The target is a GGDEF domain-containing protein from Oscillospiraceae: MKSWLHEKAQNAAPDDTAMVLRTDMGGLKAINDTFGHAEGDYGIRTVSNVVQSITSNDEICVRTGGDEFCLIGIGKYADDEPQRRTERFLKTLEAVGRSPDKPYEITASIGWASAPYSENVVSELLKTADERMYENKLMRKKNRI

The starting design is a minibinder of 91 residues: QRPLTLDERAAARITNFLGPENKEATRIVKNTFLAVNKKAQEEGLTKDEAKDLHIAEVKKAGLKYSEDDYMDLFFTGWVANQQTEQDKALQ

Predicted starting complex, target first:
């Protein structure tokens, strides 16, 4: 991540946008406890594959924790690109997270942030996306009742 | 018992995406994905090149979706392929 950001800063255009998406897997402890760590690892790999599916060649996907991932991009993005990436992540995960050979569903919480590129903006966006991911996690828990 | 094949995995996941009532569309999208995926491996196509080819072939088959849905259908198959390859590596 640090070296990728350094290289991008050297080549950033004045009108570039920075975009960050952050995800964590839902219910990992429950899957581990019920089905074992091999099944939890399968879930983590599934979320990783879906994040990679929405990551372009000039963007970076980083594992930021055991079950946490982020996508970082610096470039020309339409105003709705982070929202469209989020929708694509959720739609693809819904499709792949249910499998006939698995007794559990793989879910995730997601948050995003974007702003015009400037020095240090990515660390600000990482914090904002994390807060929004956490808000999404709370909303998902309340809606399950 | 046995790991799902790519065909089986793609069929299940595209069914989840399109709904169980869309069996013919699912068959077309899945079979098109398998053909495009094989070509991509043989010719060294990038992920984006394979995506564009899949979308073009699905459109030629007469299936009409939003641009986002075309992309999501390809990546649903793409994730199935990644997981199938990961299963082979784990044996």
């Amino acid at each position: 991540m640090k070296s990728w950001l350094h290289e991008k800063a050297q080549n950033a255009a004045p009108d570039d946008t920075a975009m960050v998406l952050r995800t964590d897997m839902g219910g990992l402890k429950a899957i581990n406890d019920t089905f074992g760590h091999a099944e939890g690892d399968y879930g983590i790999r599934t979320v990783s594959n879906v994040v990679q599916s929405i990551t372009s060649n000039d963007e970076i996907c980083v594992r930021t924790g055991g079950d946490e991932f982020c996508l970082i991009g610096i470039g020309k993005y339409a105003d709705d690109e982070p929202q469209r990436r989020t929708e694509r992540f959720l739609k693809t995960l819904e499709a792949v997270g249910r499998s006939p050979d698995k007794p559990y569903e793989i879910t995730a919480s997601i948050g995003w942030a974007s702003a015009p590129y400037s020095e240090n903006v990515v660390s600000e966006l990482l914090k904002t996306a994390d807060e929004r991911m956490y808000e999404n996690k709370l909303m998902r828990k309340k809606n399950r009742i | 018992q046995r790991p799902l094949t790519l065909d089986e995995r793609a069929a299940a996941r595209i069914t989840n995406f399109l709904g169980p009532e869309n069996k013919e569309a699912t068959r077309i999208v899945k079979n098109t994905f398998l053909a495009v995926n094989k070509k991509a491996q043989e010719e060294g196509l990038t992920k984006d090149e394979a995506k564009d080819l899949h979308i073009a072939e699905v459109k030629k088959a007469g299936l009409k979706y939003s641009e986002d849905d075309y992309m999501d259908l390809f990546f649903t198959g793409w994730v199935a392929n990644q997981q199938t390859e990961q299963d082979k590596a784990l044996q």

The site spans two helical stretches of the target, Y42 to I54 and R84 to V96, and the loops that follow them, T55 to N57 and R98 to D101. The binder lays helix 4 across the helical surface, sets helix 1 beside target A95 to P100, and reaches target Q52 and T55 from helix 3.

All structures and effects here are computed, not measured, and come from comparing predicted interfaces. Each variant is judged against the parent sequence, meaning the best design up to that point.

## Variant 1: R13L

Problem: In helix 1, binder R13 hydrogen-bonds to target Y42 and rests against A95 and V96. What happens when leucine takes its place?

Solution: Predicted binding is improved, and R13L enters the parent sequence. Leucine keeps only the contact with target V96, while binder N16 gains a backbone hydrogen bond to target R98. A nonpolar side chain is a plausible neighbour for valine, and the bond to Y42 appears dispensable, but the contacts do not settle the cause of the gain.

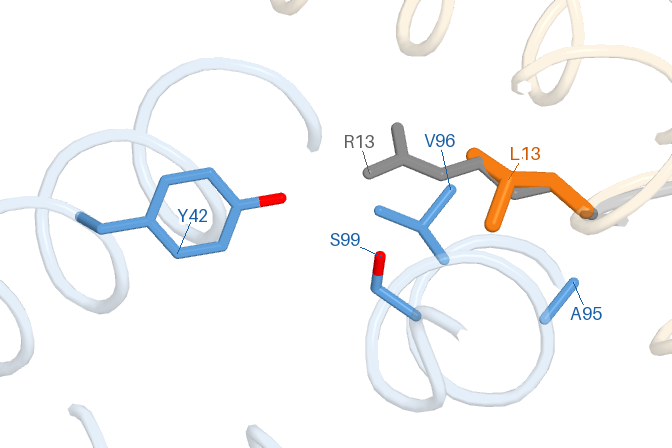
R13L, with the old side chain in gray, the new one in orange, and target Y42, A95, V96 and S99 in blue. Only one of the repeated predictions is pictured each time, with dashes for its possible hydrogen bonds; the text goes by what most predictions agree on, which may be fewer bonds.

## Variant 2: T76I

Problem: Binder T76, in helix 4, only grazes target T92, A95 and V96. How does isoleucine, also branched but larger and without a hydroxyl, compare?

Solution: The variant is predicted to bind more tightly, so T76I is kept. I76 settles against those same residues, probably filling a largely nonpolar patch better than threonine does. Elsewhere, binder F75 reaches target I54, the salt bridge to target R88 passes from binder D72 to D68, and binder F17 leaves target A95.

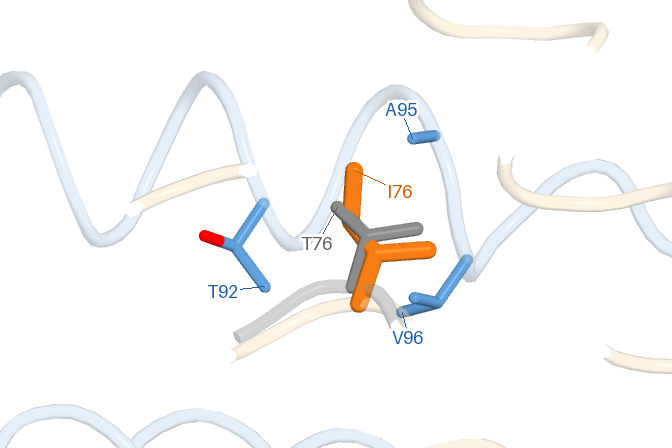
T76I beside target T92, A95 and V96.

## Variant 3: N16V

Problem: Binder N16, in helix 1, lies against target A95 and R98 and hydrogen-bonds to their backbone. What does valine do here?

Solution: Predicted affinity falls, and N16 stays. Valine still touches both residues, but the hydrogen bonds are gone. Binder L13 and F17 pick up target S99 and A95 respectively, while binder F75 loses target I54 and binder I76 loses target V96. The cost may come from the missing bonds, the looser fit of helix 4, or both.

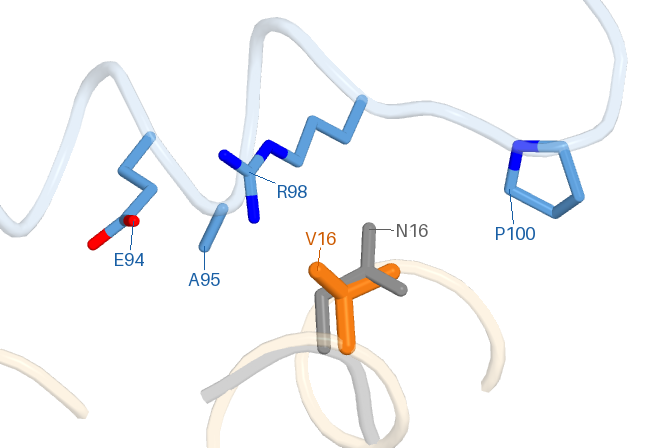
N16V with target E94, A95, R98 and P100.

## Variant 4: Q82Y

Problem: Binder Q82, in helix 4, makes only marginal contact with target N49. What follows from putting a tyrosine there?

Solution: The result is a predicted loss, and the mutation is dropped. The ring meets target N49, Q52 and S53, but binder W78 loses its contact with Q52. Tyrosine may be competing for surface that the tryptophan already covers, so that its new contacts come at a neighbour's expense.

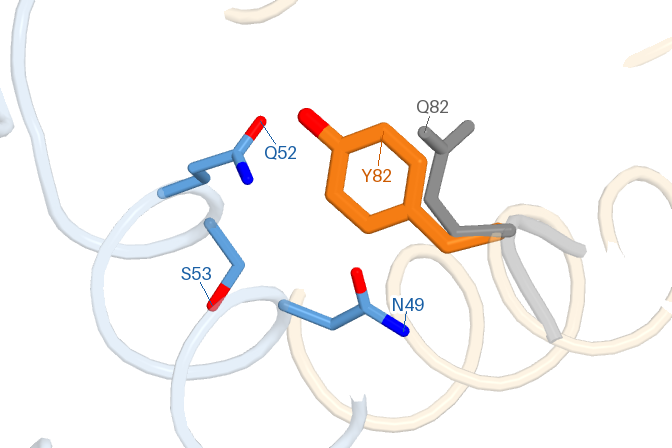
Q82Y near target N49, Q52 and S53.

## Variant 5: D72V

Problem: Binder D72, in helix 4, now just brushes target R88, K91 and T92. How does trading its negative charge for valine play out beside these basic residues?

Solution: Predicted affinity rises, and D72V is carried forward. Valine lies against target R88 and K91. Arginine and lysine have long hydrocarbon stems beneath their charged tips, which probably suit a nonpolar partner. Farther away, binder T46 gains a hydrogen bond to target N57, and binder K47 and D48 come against target S53 and S56 respectively.

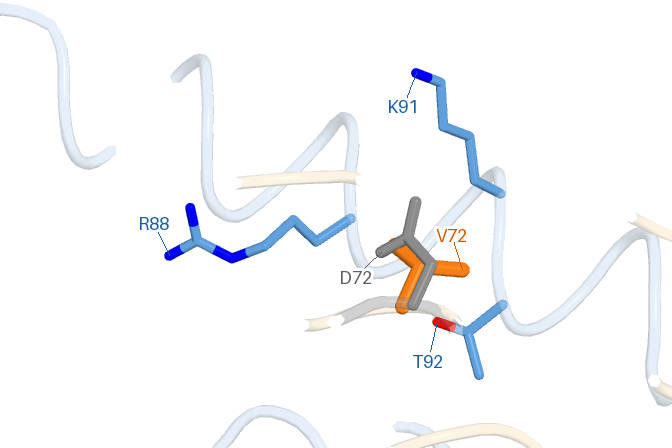
D72V alongside target R88, K91 and T92.

## Variant 6: N16V

Problem: Binder N16 still hydrogen-bonds to the backbone of target A95 and R98. How does valine fare now that the parent sequence includes D72V?

Solution: This time predicted binding is unchanged, and the parent sequence stands. V16 touches only target A95. Binder Q82 gains contact with target N49, and binder Q83 loses its hydrogen bond to target T46. The contacts do not explain the milder result, which suggests that the value of N16 depends on the surrounding sequence.

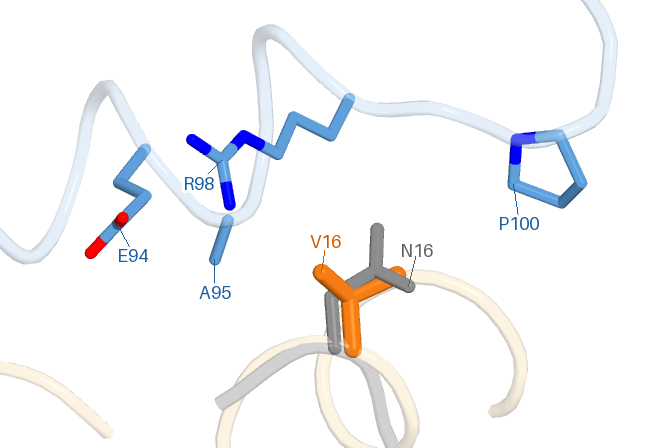
N16V shown with target E94, A95, R98 and P100.

## Variant 7: L13R

Problem: Binder L13 sits against target V96. What is the effect of restoring the original arginine?

Solution: Predicted affinity holds about level, and leucine remains. Arginine recovers its hydrogen bond to target Y42 and touches A95 and V96. Meanwhile binder Q83 trades its own bond to Y42 for simple contact, and binder N16 loses its backbone bond to target R98. These changes may offset one another, though they leave unclear why leucine's earlier advantage is absent.

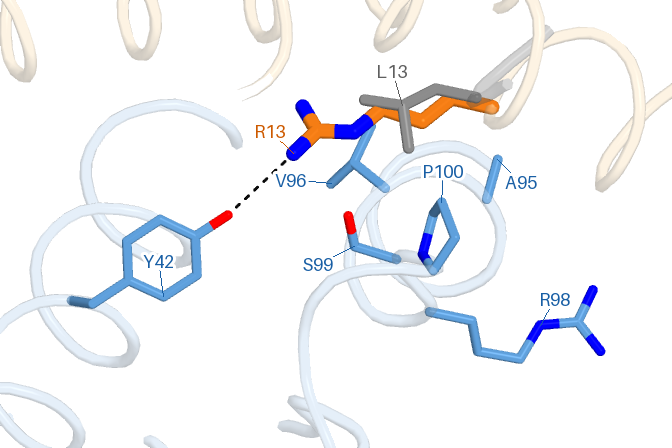
L13R among target Y42, A95, V96 and R98 to P100.

## Variant 8: D48L

Problem: In helix 3, binder D48 touches target S56 and N57 and hydrogen-bonds to the N57 backbone. What does leucine change?

Solution: There is no clear predicted gain or loss, so D48 is retained. Leucine makes no lasting contact with the target. Binder T46 also loses its bond to target N57, and binder K47 no longer rests against target S53. This edge of the interface seems to contribute little.

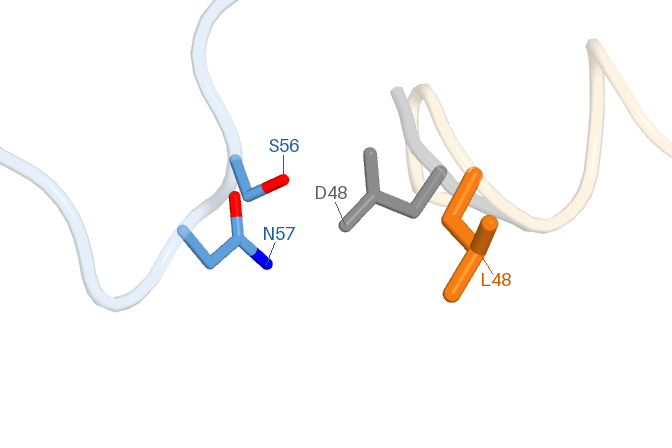
D48L next to target S56 and N57.

## Variant 9: V72I

Problem: Binder V72 leans on target R88 and K91. Does the extra carbon of isoleucine matter?

Solution: Predicted binding is essentially unchanged, and valine stays. Isoleucine touches the same residues, although binder D69 loses a salt bridge with target K91 and binder F75 loses contact with target T92. Either branched nonpolar side chain appears adequate here.

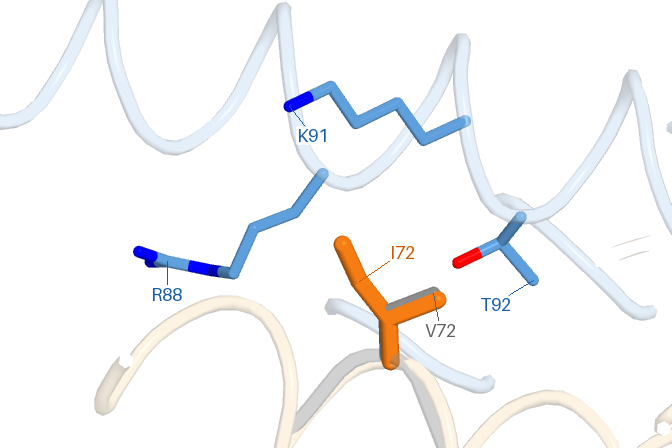
V72I with target R88, K91 and T92.

## Variant 10: L13I

Problem: Isoleucine has the same atoms as leucine but branches closer to the backbone. How does it do in place of binder L13, against target V96?

Solution: By the model, the variant is about as likely to bind, and it is not adopted. I13 reaches target A95 as well as V96, but binder N16 loses some of its hold on target R98, and binder I76 slips off V96. Contact seems to be redistributed without net benefit.

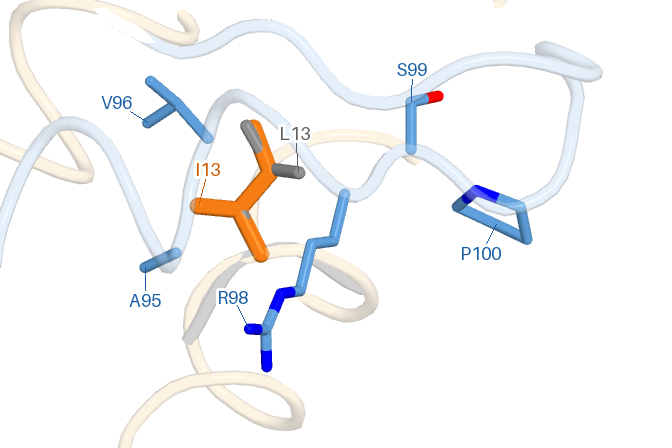
L13I beside target A95, V96 and R98 to P100.

## Variant 11: Q83M

Problem: Binder Q83, in helix 4, hydrogen-bonds to target Y42 and T46. What happens with methionine, which is similar in length but nonpolar?

Solution: Predicted affinity hardly moves, and Q83 is kept. Methionine gives up the bonds and lies against target Y42. Contact with the aromatic ring may compensate, or the bonds may be worth little because water can satisfy the same groups.

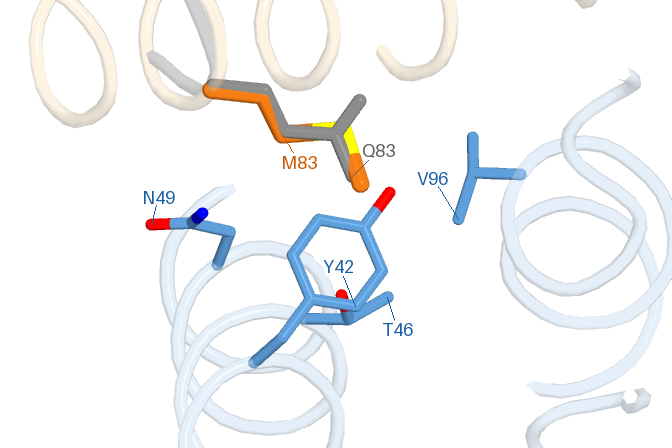
Q83M near target Y42, T46, N49 and V96.

## Variant 12: F75Q

Problem: The ring of binder F75, in helix 4, contacts target S53, I54, R88 and T92. How does polar glutamine compare?

Solution: The two are about even in predicted binding, so F75 remains. Glutamine keeps target S53, I54 and T92, loses R88, and adds a hydrogen bond to T92. Binder K47 lets go of target S53. This partly polar surface may accept a hydrogen bond in exchange for some aromatic contact.

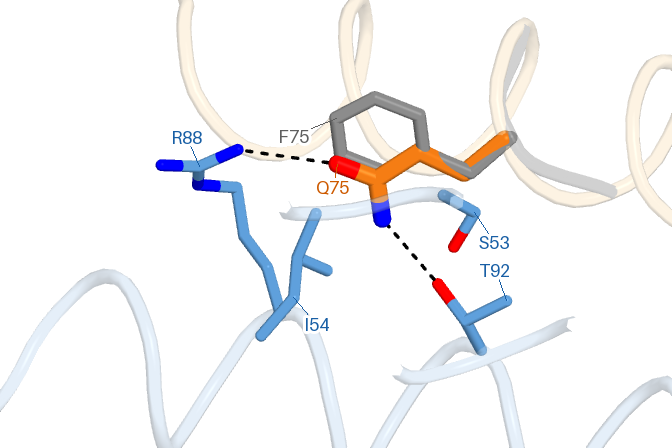
F75Q among target S53, I54, R88 and T92.

## Variant 13: R9L

Problem: Binder R9, in helix 1, skims target Y42 and S99. What comes of replacing it with leucine?

Solution: Predicted binding is unchanged, as is the parent sequence. Leucine makes only faint contact with target S99. Neither side chain engages the target closely, which probably explains why the charge matters so little.

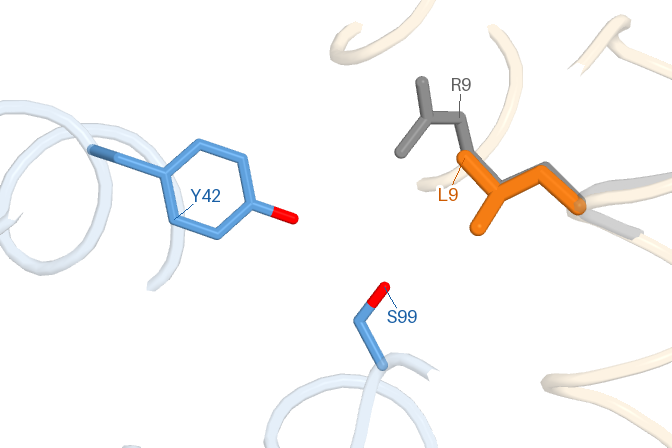
R9L with target Y42 and S99.

## Variant 14: L13Y

Problem: Binder L13 meets the target at V96. How does the interface respond to a bulky tyrosine there?

Solution: Predicted affinity stays much the same, and leucine is retained. Tyrosine spreads over target A95, V96 and S99 without altering other contacts. There appears to be room for a ring, but no reward for covering the extra surface.

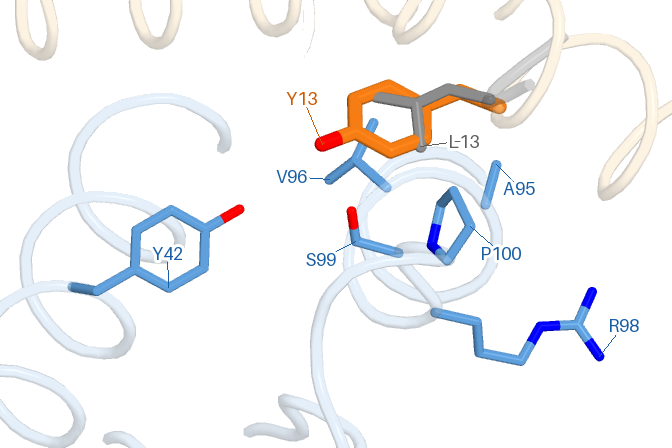
L13Y alongside target Y42, A95, V96 and R98 to P100.

## Variant 15: I55V

Problem: Binder I55, in helix 3, has no persistent contact with the target. What does shortening it to valine do?

Solution: It leaves predicted binding where it is, and the mutation is set aside. Valine does not engage the target either, and the binder presumably absorbs the missing carbon without disturbing its interface.

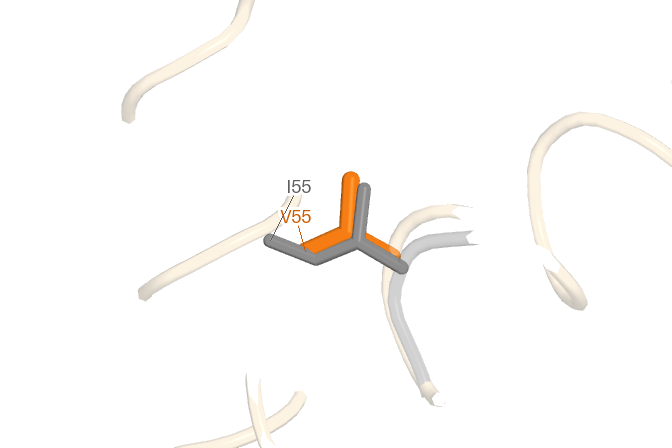
I55V, with no target residue close enough to be drawn.

## Variant 16: T15K

Problem: Binder T15 adjoins N16 in helix 1 but has no stable target contact itself. Does a long, positively charged lysine make a difference?

Solution: No real change in predicted affinity follows, so T15 stays. Lysine finds no lasting partner on the target. Binder N16 loosens its hold on target R98 and binder Q82 gains contact with target N49, shifts that seem either minor or balanced.

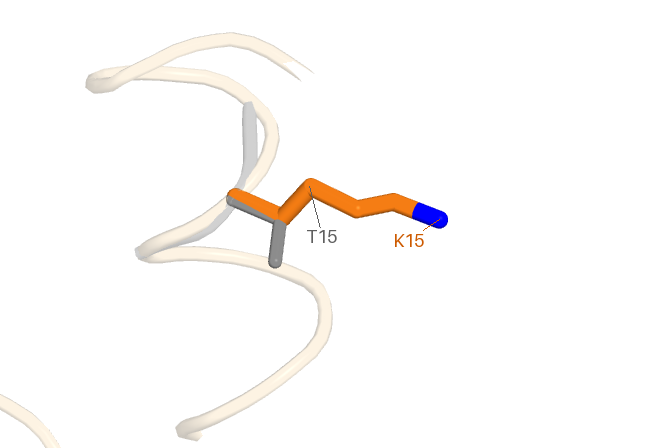
T15K, with no target residue near enough to show.

## Variant 17: R9I

Problem: Binder R9 still lies at the fringe of target Y42 and S99. How does isoleucine fare in its place?

Solution: The variant is predicted to bind about as tightly as the parent sequence, which keeps R9. Isoleucine has no consistent target contact. Together with R9L, this suggests that position 9 carries little of the interface.

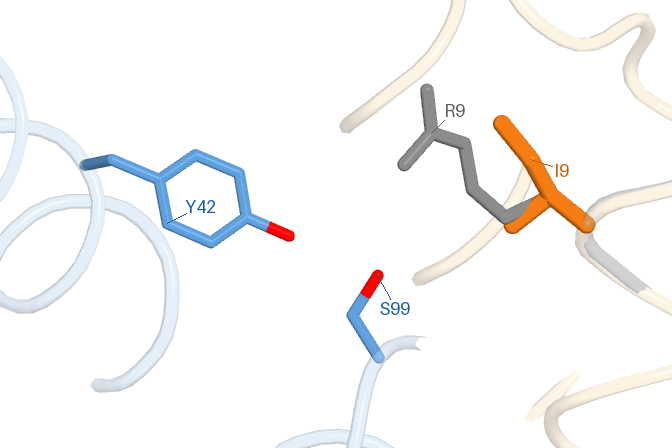
R9I shown with target Y42 and S99.

## Variant 18: V72Q

Problem: Binder V72 rests against target R88 and K91. What happens with glutamine, which is longer, uncharged and able to form hydrogen bonds?

Solution: Predicted binding is reduced, and V72 remains. Glutamine still touches both residues, but binder D68 sits less closely against target R88, binder F75 loses target T92, and binder D48 loses target S56. Binder F17 and Q82 gain contacts. With aspartate and glutamine both behind valine, and isoleucine level with it, the likely preference is for a branched nonpolar side chain.

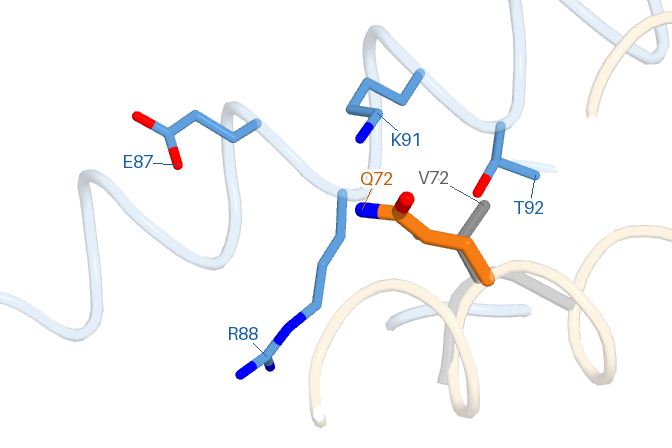
V72Q beside target E87, R88, K91 and T92.

## Variant 19: L13F

Problem: Phenylalanine offers a ring without tyrosine's hydroxyl. What does it do in place of binder L13, next to target V96?

Solution: Predicted affinity neither rises nor falls appreciably, and L13 is kept. The ring covers target A95, V96 and S99, while binder Q83 comes against target Y42 and binder D48 leaves target S56. Position 13 appears to tolerate many shapes.

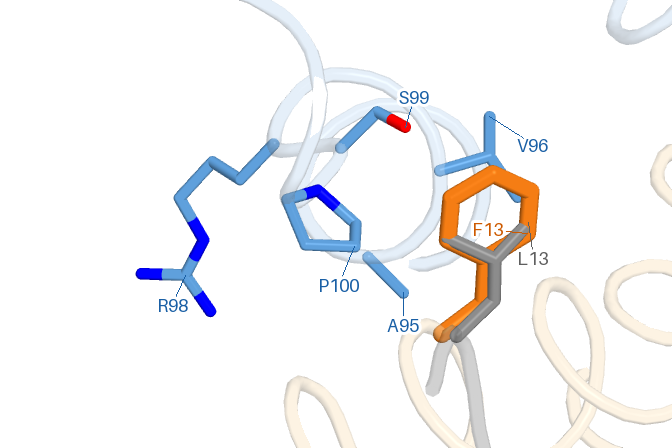
L13F with target A95, V96 and R98 to P100.

## What this target wants from a binder

The best design carries R13L/T76I/D72V: QRPLTLDERAAALITNFLGPENKEATRIVKNTFLAVNKKAQEEGLTKDEAKDLHIAEVKKAGLKYSEDDYMVLFFIGWVANQQTEQDKALQ

It shows a large predicted gain over the starting design, and its interface is modelled with confidence.

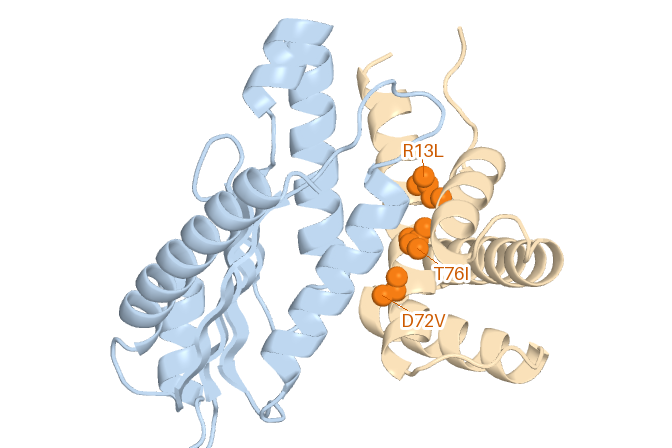
The final complex, with the target in pale blue, the binder in pale orange and the R13L/T76I/D72V side chains as orange spheres.

The predictions favor branched nonpolar side chains along binder helix 4: valine or isoleucine at 72, against target R88 and K91, and isoleucine at 76, against target A95 and V96. Binder F75, W78 and V79 extend this surface toward target N49 to I54, although glutamine also serves at 75. Around them, binder D68 and D69 form salt bridges with the basic patch of target R84, R88 and K91, and binder Q86 hydrogen-bonds to target N49. The roles of binder D68, D69, W78, V79 and Q86 rest on modelled contacts alone.

In binder helix 1, leucine at 13 gives an early predicted gain, but arginine, isoleucine, tyrosine and phenylalanine all match it in the later parent sequence. Asparagine, which bonds to the target backbone, is the safer choice at 16, since valine is worse in one setting and neutral in another. The mutations tried at binder positions 9, 15, 48, 55 and 83 make little difference.

The predictions argue against aspartate or glutamine at binder position 72, despite its charged neighbours, and against tyrosine at 82, where added contact comes with a loss for binder W78.